Engineer: The target is a phosphoribosyltransferase family protein from Actinomycetes.

Target sequence: MIRDSVLNEIAESMPITFPEGHHDLWRIYSDGNRLRRLIEILVAPFRSDVDIIVGGEARGFLLGGMAALHLGIPFVPVRKPGTFLPGSKLTCMSDPDWEQKQTLFSIQKHAIQPNQRALIVDDWYTTGSQAKALQQLIQRAGGSCVGVAVIVEEGDDMLGQRIGPLHALLRWQDSSGEFSVSPFNRLHFTLA

Starting minibinder: MTLDMKIDIDPNDDPEDIILELTEGINFLEFLKDEAEKNGGDPEFIASVDAAIKKIEEAKKQYQ

Folding the sequences together gives this model.
Amino acid sequence: MIRDSVLNEIAESMPITFPEGHHDLWRIYSDGNRLRRLIEILVAPFRSDVDIIVGGEARGFLLGGMAALHLGIPFVPVRKPGTFLPGSKLTCMSDPDWEQKQTLFSIQKHAIQPNQRALIVDDWYTTGSQAKALQQLIQRAGGSCVGVAVIVEEGDDMLGQRIGPLHALLRWQDSSGEFSVSPFNRLHFTLA
Amino acid sequence: MTLDMKIDIDPNDDPEDIILELTEGINFLEFLKDEAEKNGGDPEFIASVDAAIKKIEEAKKQYQ
């Protein structure tokens, strides 16, 4: 059981569905007070160290837009193939995911100014292939990535995920079928 | 190459949750240090891990 009442409420807003076995990630948005609290704690470690929020479609637009509004800073949408994005673009192909799929991500070339510090925001983190592609886009635009903030990190082996800019509120373990508080949401490790 | 670490503690958090995470952080860093020492690792990296452990240990004392 999660002792923190806010984190427990957030975890309970993402019920696993049957028979599919996937979480319903849309209930998070149904309570305005919960959503405000979620956004506050999601970006709290970065509030003084970030100039822009970067988020991918679709749910990253929702969370990223709200995070940007909360901090009073710009939001940079990341688009996928099959959508119109006007003007000059920067693109990056992700590494293959668990289904061996790759995604080409795009931003408008002018969306990020040189030396801007960017926070990536999303709801769920597994392999990090999307986050890595977005980090490369930010760097190519002349910015720097100060972190990746997600609601849930998923996995049973977290050692390989602990060195890097990942900040997660909750952890989902397939082996236990439970959410827990992320063991490192107060400690952040990076390599220099 | 060095390891950098940032500690972000909300003063309103439950001290028991803080202590648990700081303890798990020390365990993780000790694992990294042991692996680096076994493999003839970079002394600069090992020193940065030790510094991070000390920083966590100092922070942990405030909650005991």
């Amino acid at each position: 059981m999660i002792r923190d009442s806010v984190l427990n409420e957030i975890a309970e807003s993402m019920p696993i569905t049957f028979p599919e076995g996937h979480h319903d990630l849309w209930r998070i948005y149904s309570d305005g007070n919960r959503l405000r609290r979620l956004i506050e704690i999601l970006v709290a470690p970065f509030r003084s160290d970030v100039d822009i929020i970067v988020g991918g479609e679709a749910r990253g637009f929702l969370l990223g837009g709200m995070a940007a509004l909360h901090l009073g800073i710009p939001f940079v949408p990341v688009r996928k193939p099959g959508t119109f994005l006007p003007g000059s673009k920067l693109t990056c192909m992700s590494d293959p995911d668990w289904e061996q799929k790759q995604t080409l991500f795009s931003i408008q070339k002018h969306a990020i100014q040189p030396n801007q510090r960017a926070l990536i925001v999303d709801d769920w983190y597994t392999t990090g292939s999307q986050a890595k592609a977005l980090q490369q886009l930010i760097q190519r635009a002349g910015g720097s990535c100060v972190g990746v903030a997600v609601i849930v990190e998923e996995g049973d082996d977290m050692l390989g995920q602990r060195i890097g800019p990942l900040h997660a509120l909750l952890r989902w373990q397939d082996s236990s079928g439970e959410f827990s508080v992320s063991p490192f949401n107060r400690l952040h490790f990076t390599l220099a | 190459m060095t390891l950098d670490m940032k500690i972000d503690i909300d003063p309103n958090d439950d001290p028991e949750d803080i202590i648990l995470e700081l303890t798990e952080g020390i365990n993780f860093l000790e694992f990294l240090k042991d692996e680096a020492e076994k493999n003839g690792g970079d002394p600069e990296f090992i020193a940065s891990v030790d510094a991070a452990i000390k920083k966590i240990e100092e922070a942990k004392k405030q909650y005991q």

All structures and binding outcomes here are computed rather than measured.

If we introduce Lys6Arg and Ile7Ser, should we expect the binder to improve?

Analyst: No, expect a decline. In the binder's strand, Lys6 forms a salt bridge with target Asp49 and pairs backbones with His188, while Ile7 rests on target Leu187. The variant has no reliable pose, so its contacts are unknown. Serine may be too small and polar to cover that leucine.

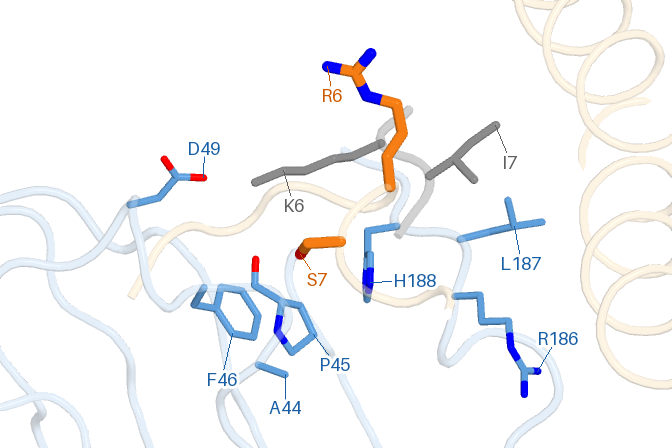
Lys6Arg and Ile7Ser overlaid on the earlier pose near target Asp49, Leu187 and His188, with old side chains gray, new ones orange and target residues blue. These views use one predicted model apiece and draw its polar contacts as dashes; the discussion ignores those that don't recur across predictions.

Engineer: How does the Asp4Lys and Glu24Met variant bind compared with the current lead?

Analyst: It is predicted to bind more tightly and becomes the lead. Strand residue Lys4 keeps the backbone hydrogen bond to target Thr190 and adds contact with Ala192. In the first helix, Glu24 only grazed target Pro183 and Phe184, whereas Met24 lies against Pro45 and His167. The added packing may outweigh the salt bridges that binder Lys6 and Glu16 lose as the pose shifts.

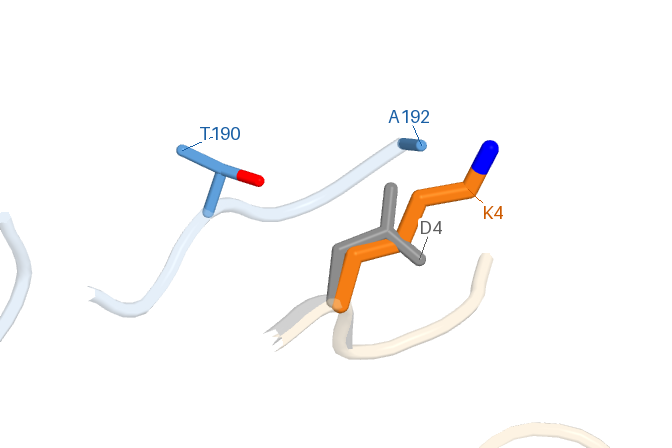
Asp4Lys beside target Thr190 and Ala192, with the old binder overlaid on the new pose.

Engineer: With Met1Thr and Met24Gln, does the binder become less sticky?

Analyst: No, it is predicted to become much stickier, and both changes carry forward. At the binder's tip, Thr1 touches target Leu191 as methionine did. Gln24 keeps Pro45, trades His167 for Phe46 and hydrogen-bonds to the target's Val146 backbone. That bond may help, though the step does not separate the changes.

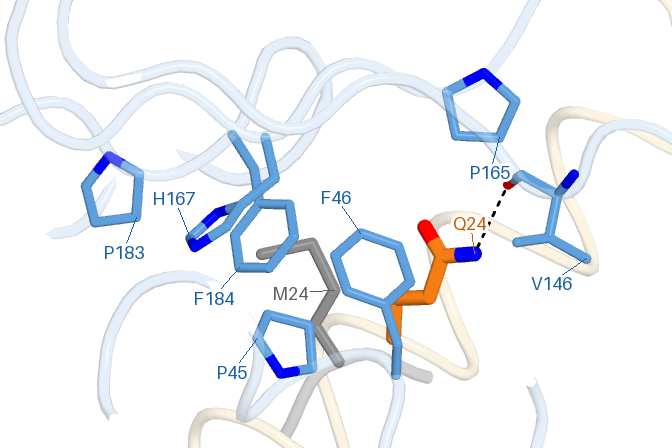
Met24Gln among target Pro45, Phe46, Val146 and His167.

Engineer: Should we expect Asp8Ile and Glu21Leu to improve binding?

Analyst: No, expect a decline. In the loop after the strand, Ile8 touches target His188 but loses aspartate's backbone bond to Arg186. In the first helix, Glu21 formed a salt bridge with target Arg186 and hydrogen-bonded to the Asn185 and Arg186 backbones. Leu21 only leans on Pro165 and Phe184, probably a poor exchange.

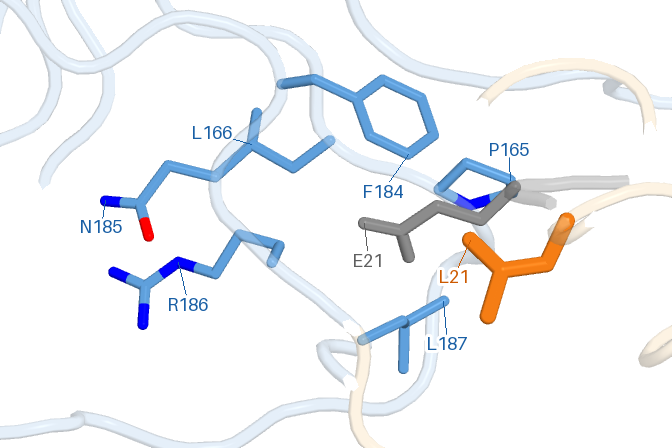
Glu21Leu near target Pro165, Phe184, Asn185 and Arg186.

Engineer: How does binding compare with Ile7Leu and Asp8Glu?

Analyst: It is predicted to be weaker. Leu7 keeps target Leu187 and adds Arg186, while Glu8 retains its backbone bond and gains a hydrogen bond to His188. Binder Leu3 loses target Leu191, but the contacts do not clearly explain the decline.

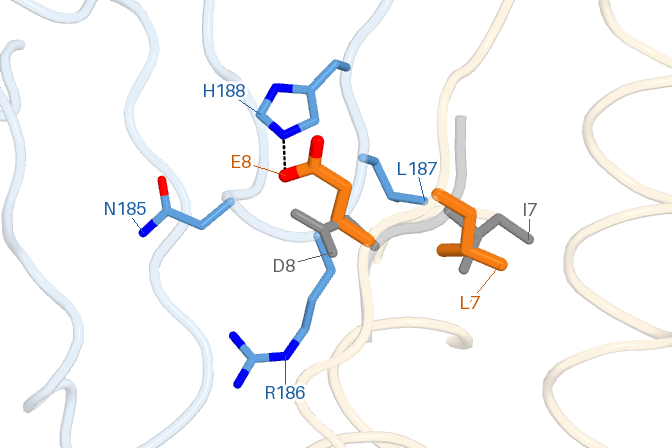
Ile7Leu and Asp8Glu beside target Arg186, Leu187 and His188.

Engineer: Do Leu3Arg and Gln24Val make the binder less sticky?

Analyst: Yes, far less sticky in the prediction. In the strand, Arg3 keeps target Leu191 but loses Phe189, an aromatic surface that probably suits leucine better. Val24 touches target Pro45, Phe46 and Pro165 but has no amide to bond with Val146. Binder Thr1 and Lys4 also lose their packing.

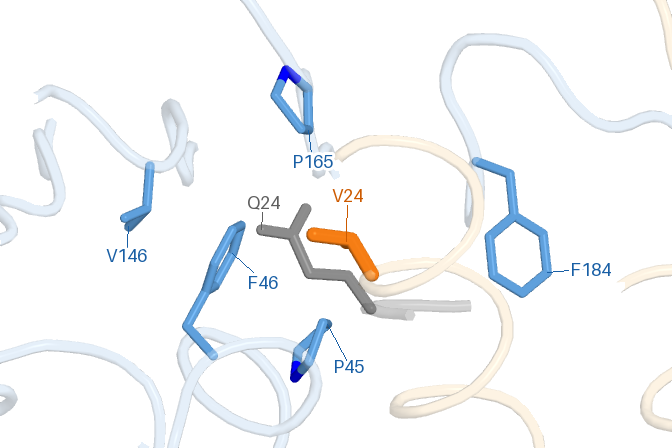
Gln24Val among target Pro45, Phe46, Val146 and Pro165.

Engineer: Would Lys6Arg with Glu21Lys be an improvement?

Analyst: No, expect a steep decline. Lys21 keeps only target Pro165, giving up the salt bridge and hydrogen bonds, and its positive charge plausibly repels Arg186. The pose shifts: the backbone at binder position 6 pairs with target Arg186 instead of His188, and binder Thr2 unpairs from Ala192.

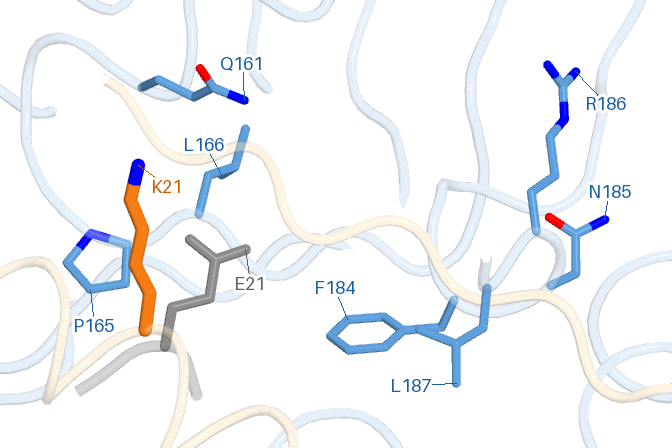
Glu21Lys near target Pro165, Asn185 and Arg186.

Engineer: How does the Leu20Ile and Ile56Val variant compare with the current lead?

Analyst: It is predicted to bind more weakly. In the first helix, Leu20 rests on target Pro165, while Ile20 finds no lasting contact, perhaps because it branches closer to the backbone. In the second helix, Val56 still touches target Leu187. Binder Asp17 also slips off target Gly164 and Pro165.

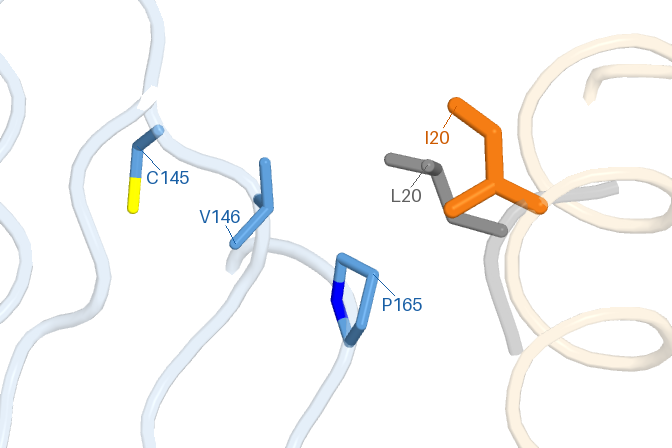
Leu20Ile near target Val146 and Pro165.

Engineer: Is the binder less sticky with Asp17Lys, Glu21Gln and Gln24Val?

Analyst: Yes, predicted stickiness falls sharply, and no dependable pose emerges. These first-helix changes replace Asp17 beside target Gly164 and Pro165, the acid facing Arg186, and the amide bonded to Val146. Losing those polar partnerships could matter, but no single change can be blamed.

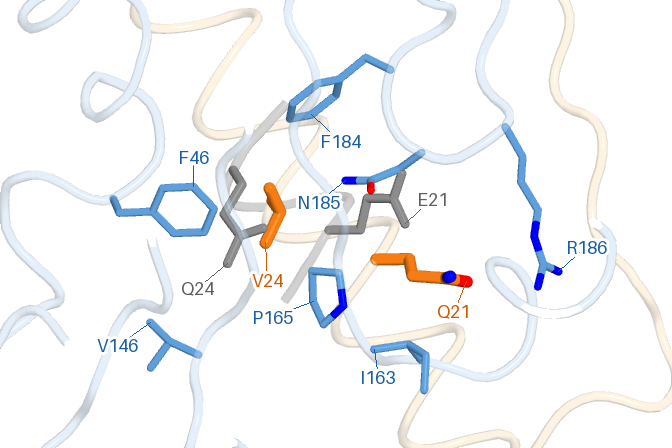
Glu21Gln and Gln24Val near target Phe46, Val146 and Arg186.

Engineer: If we introduce Glu21Asp, Gln24Met and Asp34Glu, should binding improve?

Analyst: Yes, improvement is expected, and this becomes the lead. Asp21 keeps the salt bridge to target Arg186 without glutamate's hydrogen bonds to the backbone, suggesting that charge matters more. Met24 gives up Val146 but spreads across target Pro45, Phe46, Pro165 and Phe184. Farther along the helix, Asp34 hardly reached target Arg47, while the longer Glu34 forms a salt bridge. Binder Asn27 also gains a hydrogen bond to target Asp49. The gain belongs to the combination.

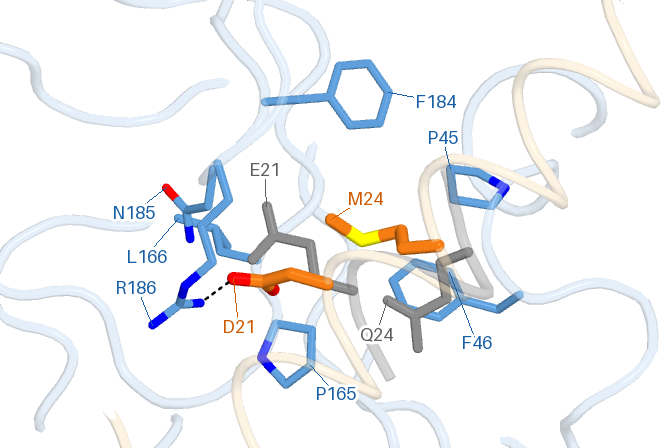
Gln24Met and Glu21Asp among target Pro45, Phe46, Phe184 and Arg186.

Engineer: How does binding compare with Lys4Asp and Glu35Gly?

Analyst: It is predicted to be far weaker. Asp4 keeps the backbone bond to target Thr190 but loses Ala192. In the first helix, Gly35 loses glutamate's salt bridge with target Arg37, and glycine's flexibility may also loosen the helix.

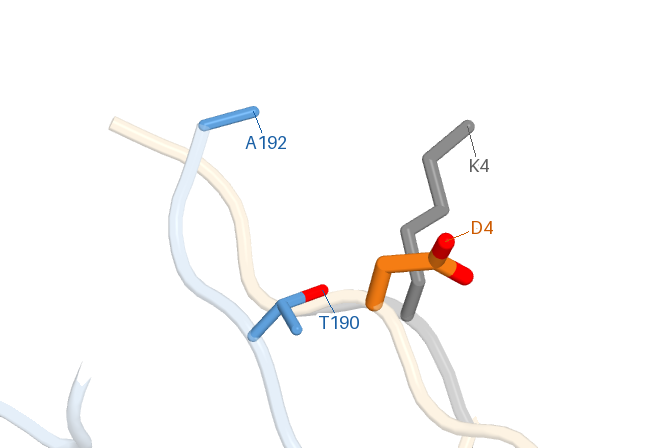
Lys4Asp beside target Thr190 and Ala192.

Engineer: Do Thr2Ser, Lys4Ser and Ile56Val reduce stickiness?

Analyst: Yes, the binder is predicted to be less sticky. In the strand, Ser2 keeps its backbone pairing with target Ala192. Ser4 adds a hydrogen bond to the Thr190 backbone but no longer packs against Ala192, and Val56 stays on Leu187. Binder Ile18 and Leu22 also lose target Arg186 and Leu187, respectively, so reduced packing is a plausible cause.

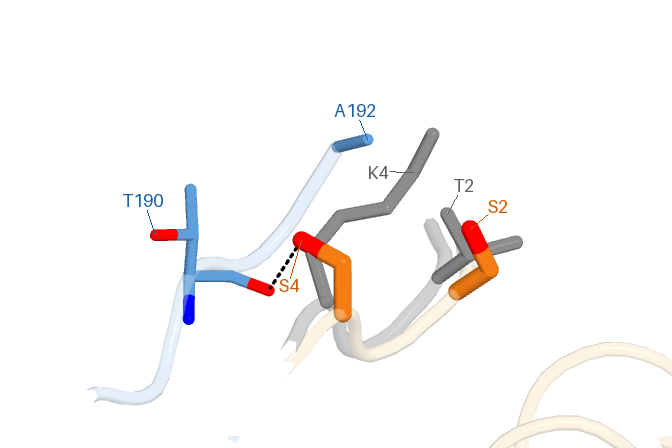
Lys4Ser and Thr2Ser beside target Thr190 and Ala192.

Engineer: Should we expect a gain from Asn27Pro and Leu32Met?

Analyst: No, expect a large decline, with no trustworthy pose. Both sit in the first helix, where Leu32 only brushes target Ile2, while Asn27 hydrogen-bonds to target Asp49 and the Pro45 backbone. Proline cannot donate those bonds and may kink the helix.

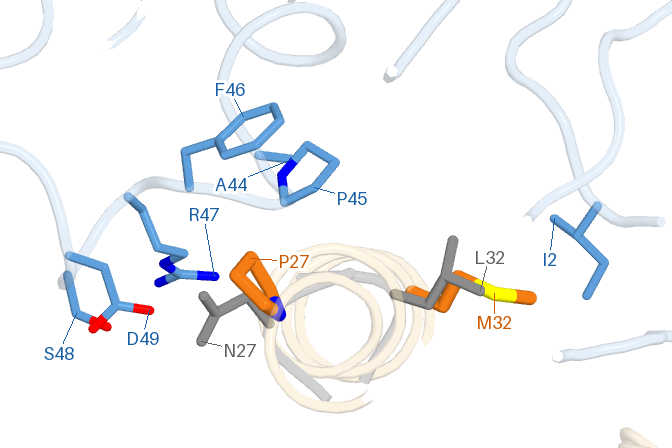
Asn27Pro and Leu32Met overlaid on the earlier pose near target Ile2, Pro45 and Asp49.

Engineer: How does the Lys4Tyr and Ile7Val variant bind?

Analyst: It is predicted to bind about as well as the current lead, which stays. Tyr4 preserves the bond to target Thr190 and the packing on Ala192, and Val7 still covers Leu187. This suggests that reach matters more than positive charge at binder position 4.

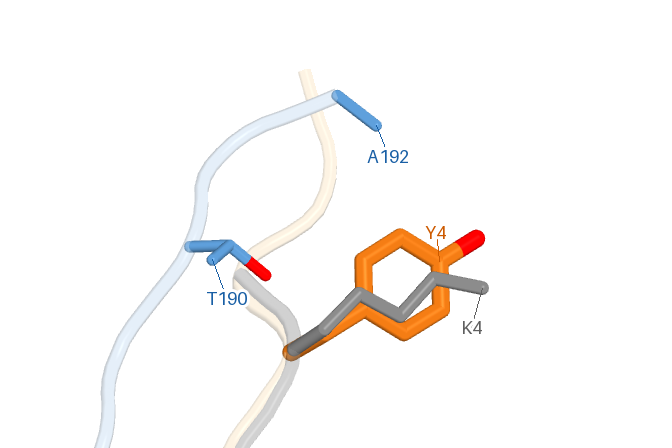
Lys4Tyr beside target Thr190 and Ala192.

Engineer: With Asn27Tyr and Leu29Tyr, does the binder become less sticky?

Analyst: Yes, it is predicted to be much less sticky, and its placement is uncertain. Asn27 fits against target Pro45, Arg47 and Asp49, and Leu29, in the same helix, against Phe189. The bulky rings may crowd these sites or displace asparagine's hydrogen bonds.

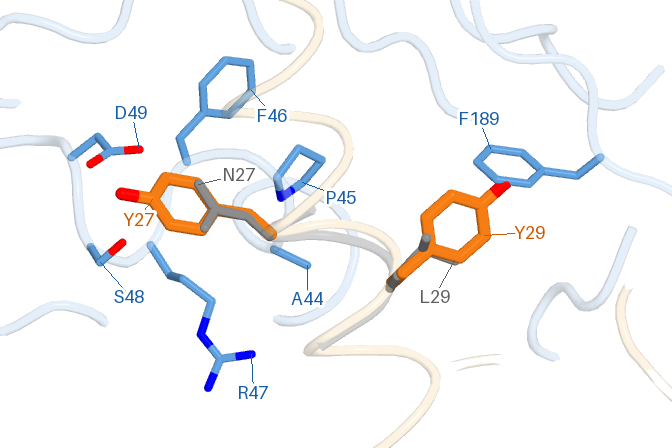
Asn27Tyr and Leu29Tyr overlaid on the earlier pose near target Pro45, Asp49 and Phe189.

Engineer: Would Thr1Met, Lys4Asn and Met24Glu improve the binder?

Analyst: No, expect a large decline. Binder Met1 still touches target Leu191, but Asn4 loses Ala192. The pose shifts, and Glu24 pairs with target Arg171, leaving the Pro45, Phe46, Pro165 and Phe184 patch that methionine covered. That nonpolar patch probably disfavors a charge.

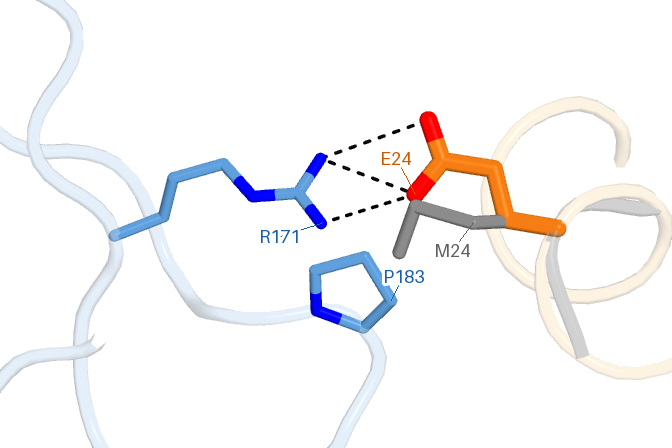
Met24Glu near target Arg171 and Pro183, with the old binder overlaid on the new pose.

Engineer: How does the Met5Leu and Phe28Tyr variant compare with the current lead?

Analyst: It is predicted to bind more tightly and takes the lead. In the strand, Leu5 keeps target Phe189 and adds Leu187. In the first helix, Tyr28 retains phenylalanine's contacts with target Pro45 and Phe184, reaches target Met1 and Ile2, and hydrogen-bonds to the Ile2 backbone, presumably through its hydroxyl. Either change could contribute.

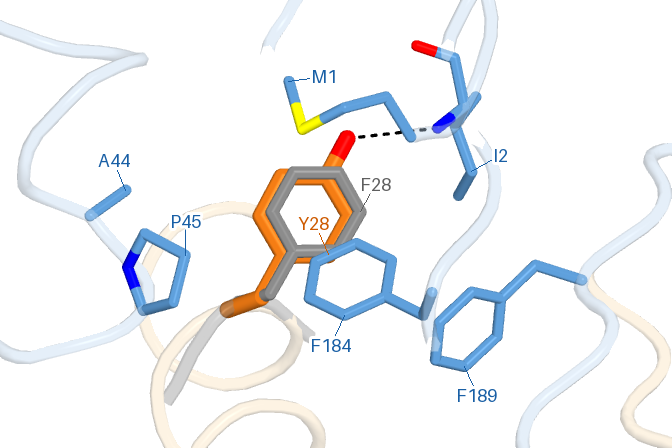
Phe28Tyr among target Met1, Ile2, Pro45 and Phe184.

Engineer: Which design is best overall?

Analyst: That one, with a confidently modelled interface and far better predicted binding than the start. Its net changes are Met1Thr, Asp4Lys, Met5Leu, Glu21Asp, Glu24Met, Phe28Tyr and Asp34Glu.

Final sequence: TTLKLKIDIDPNDDPEDIILDLTMGINYLEFLKEEAEKNGGDPEFIASVDAAIKKIEEAKKQYQ

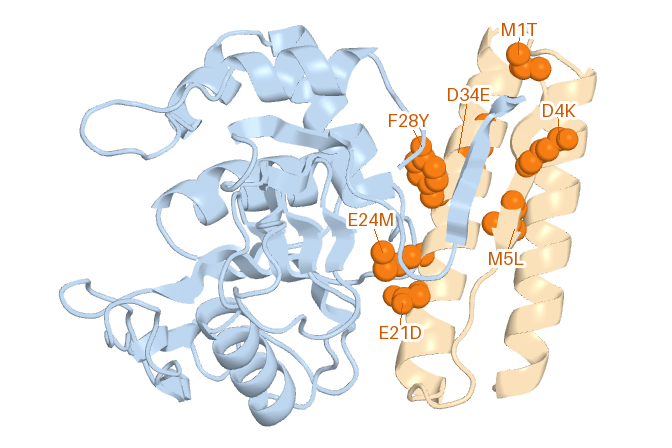
The final complex, with the target pale blue, the binder pale orange and side chains that differ from the start as orange spheres.

Engineer: What does this target want from a binder?

Analyst: The predictions favor a strand whose backbone, at binder positions 2, 4, 6 and 8, pairs along the target from Ala192 to Arg186. Nonpolar side chains at 3, 5 and 7 cover target Leu191, Phe189 and Leu187, and a long one at 4, lysine or tyrosine, reaches Ala192.

On the first helix, they favor acids at 21, 34 and 35, facing target Arg186, Arg47 and Arg37. Position 24 suits a long, uncharged residue, methionine or glutamine, against target Pro45 and Phe46. Leucines at 20 and 29 cover target Pro165 and Phe189, Asn27 bonds to Pro45 and Asp49, and Tyr28 combines packing with a hydrogen bond to Ile2.

Because every step combines changes, the warnings are inferences. The predictions argue against short side chains at binder position 4, arginine at 3 or 6, serine at 7, losing the acid at 21, valine or glutamate at 24, tyrosine at 27 or 29, and proline or glycine in the contacting helix.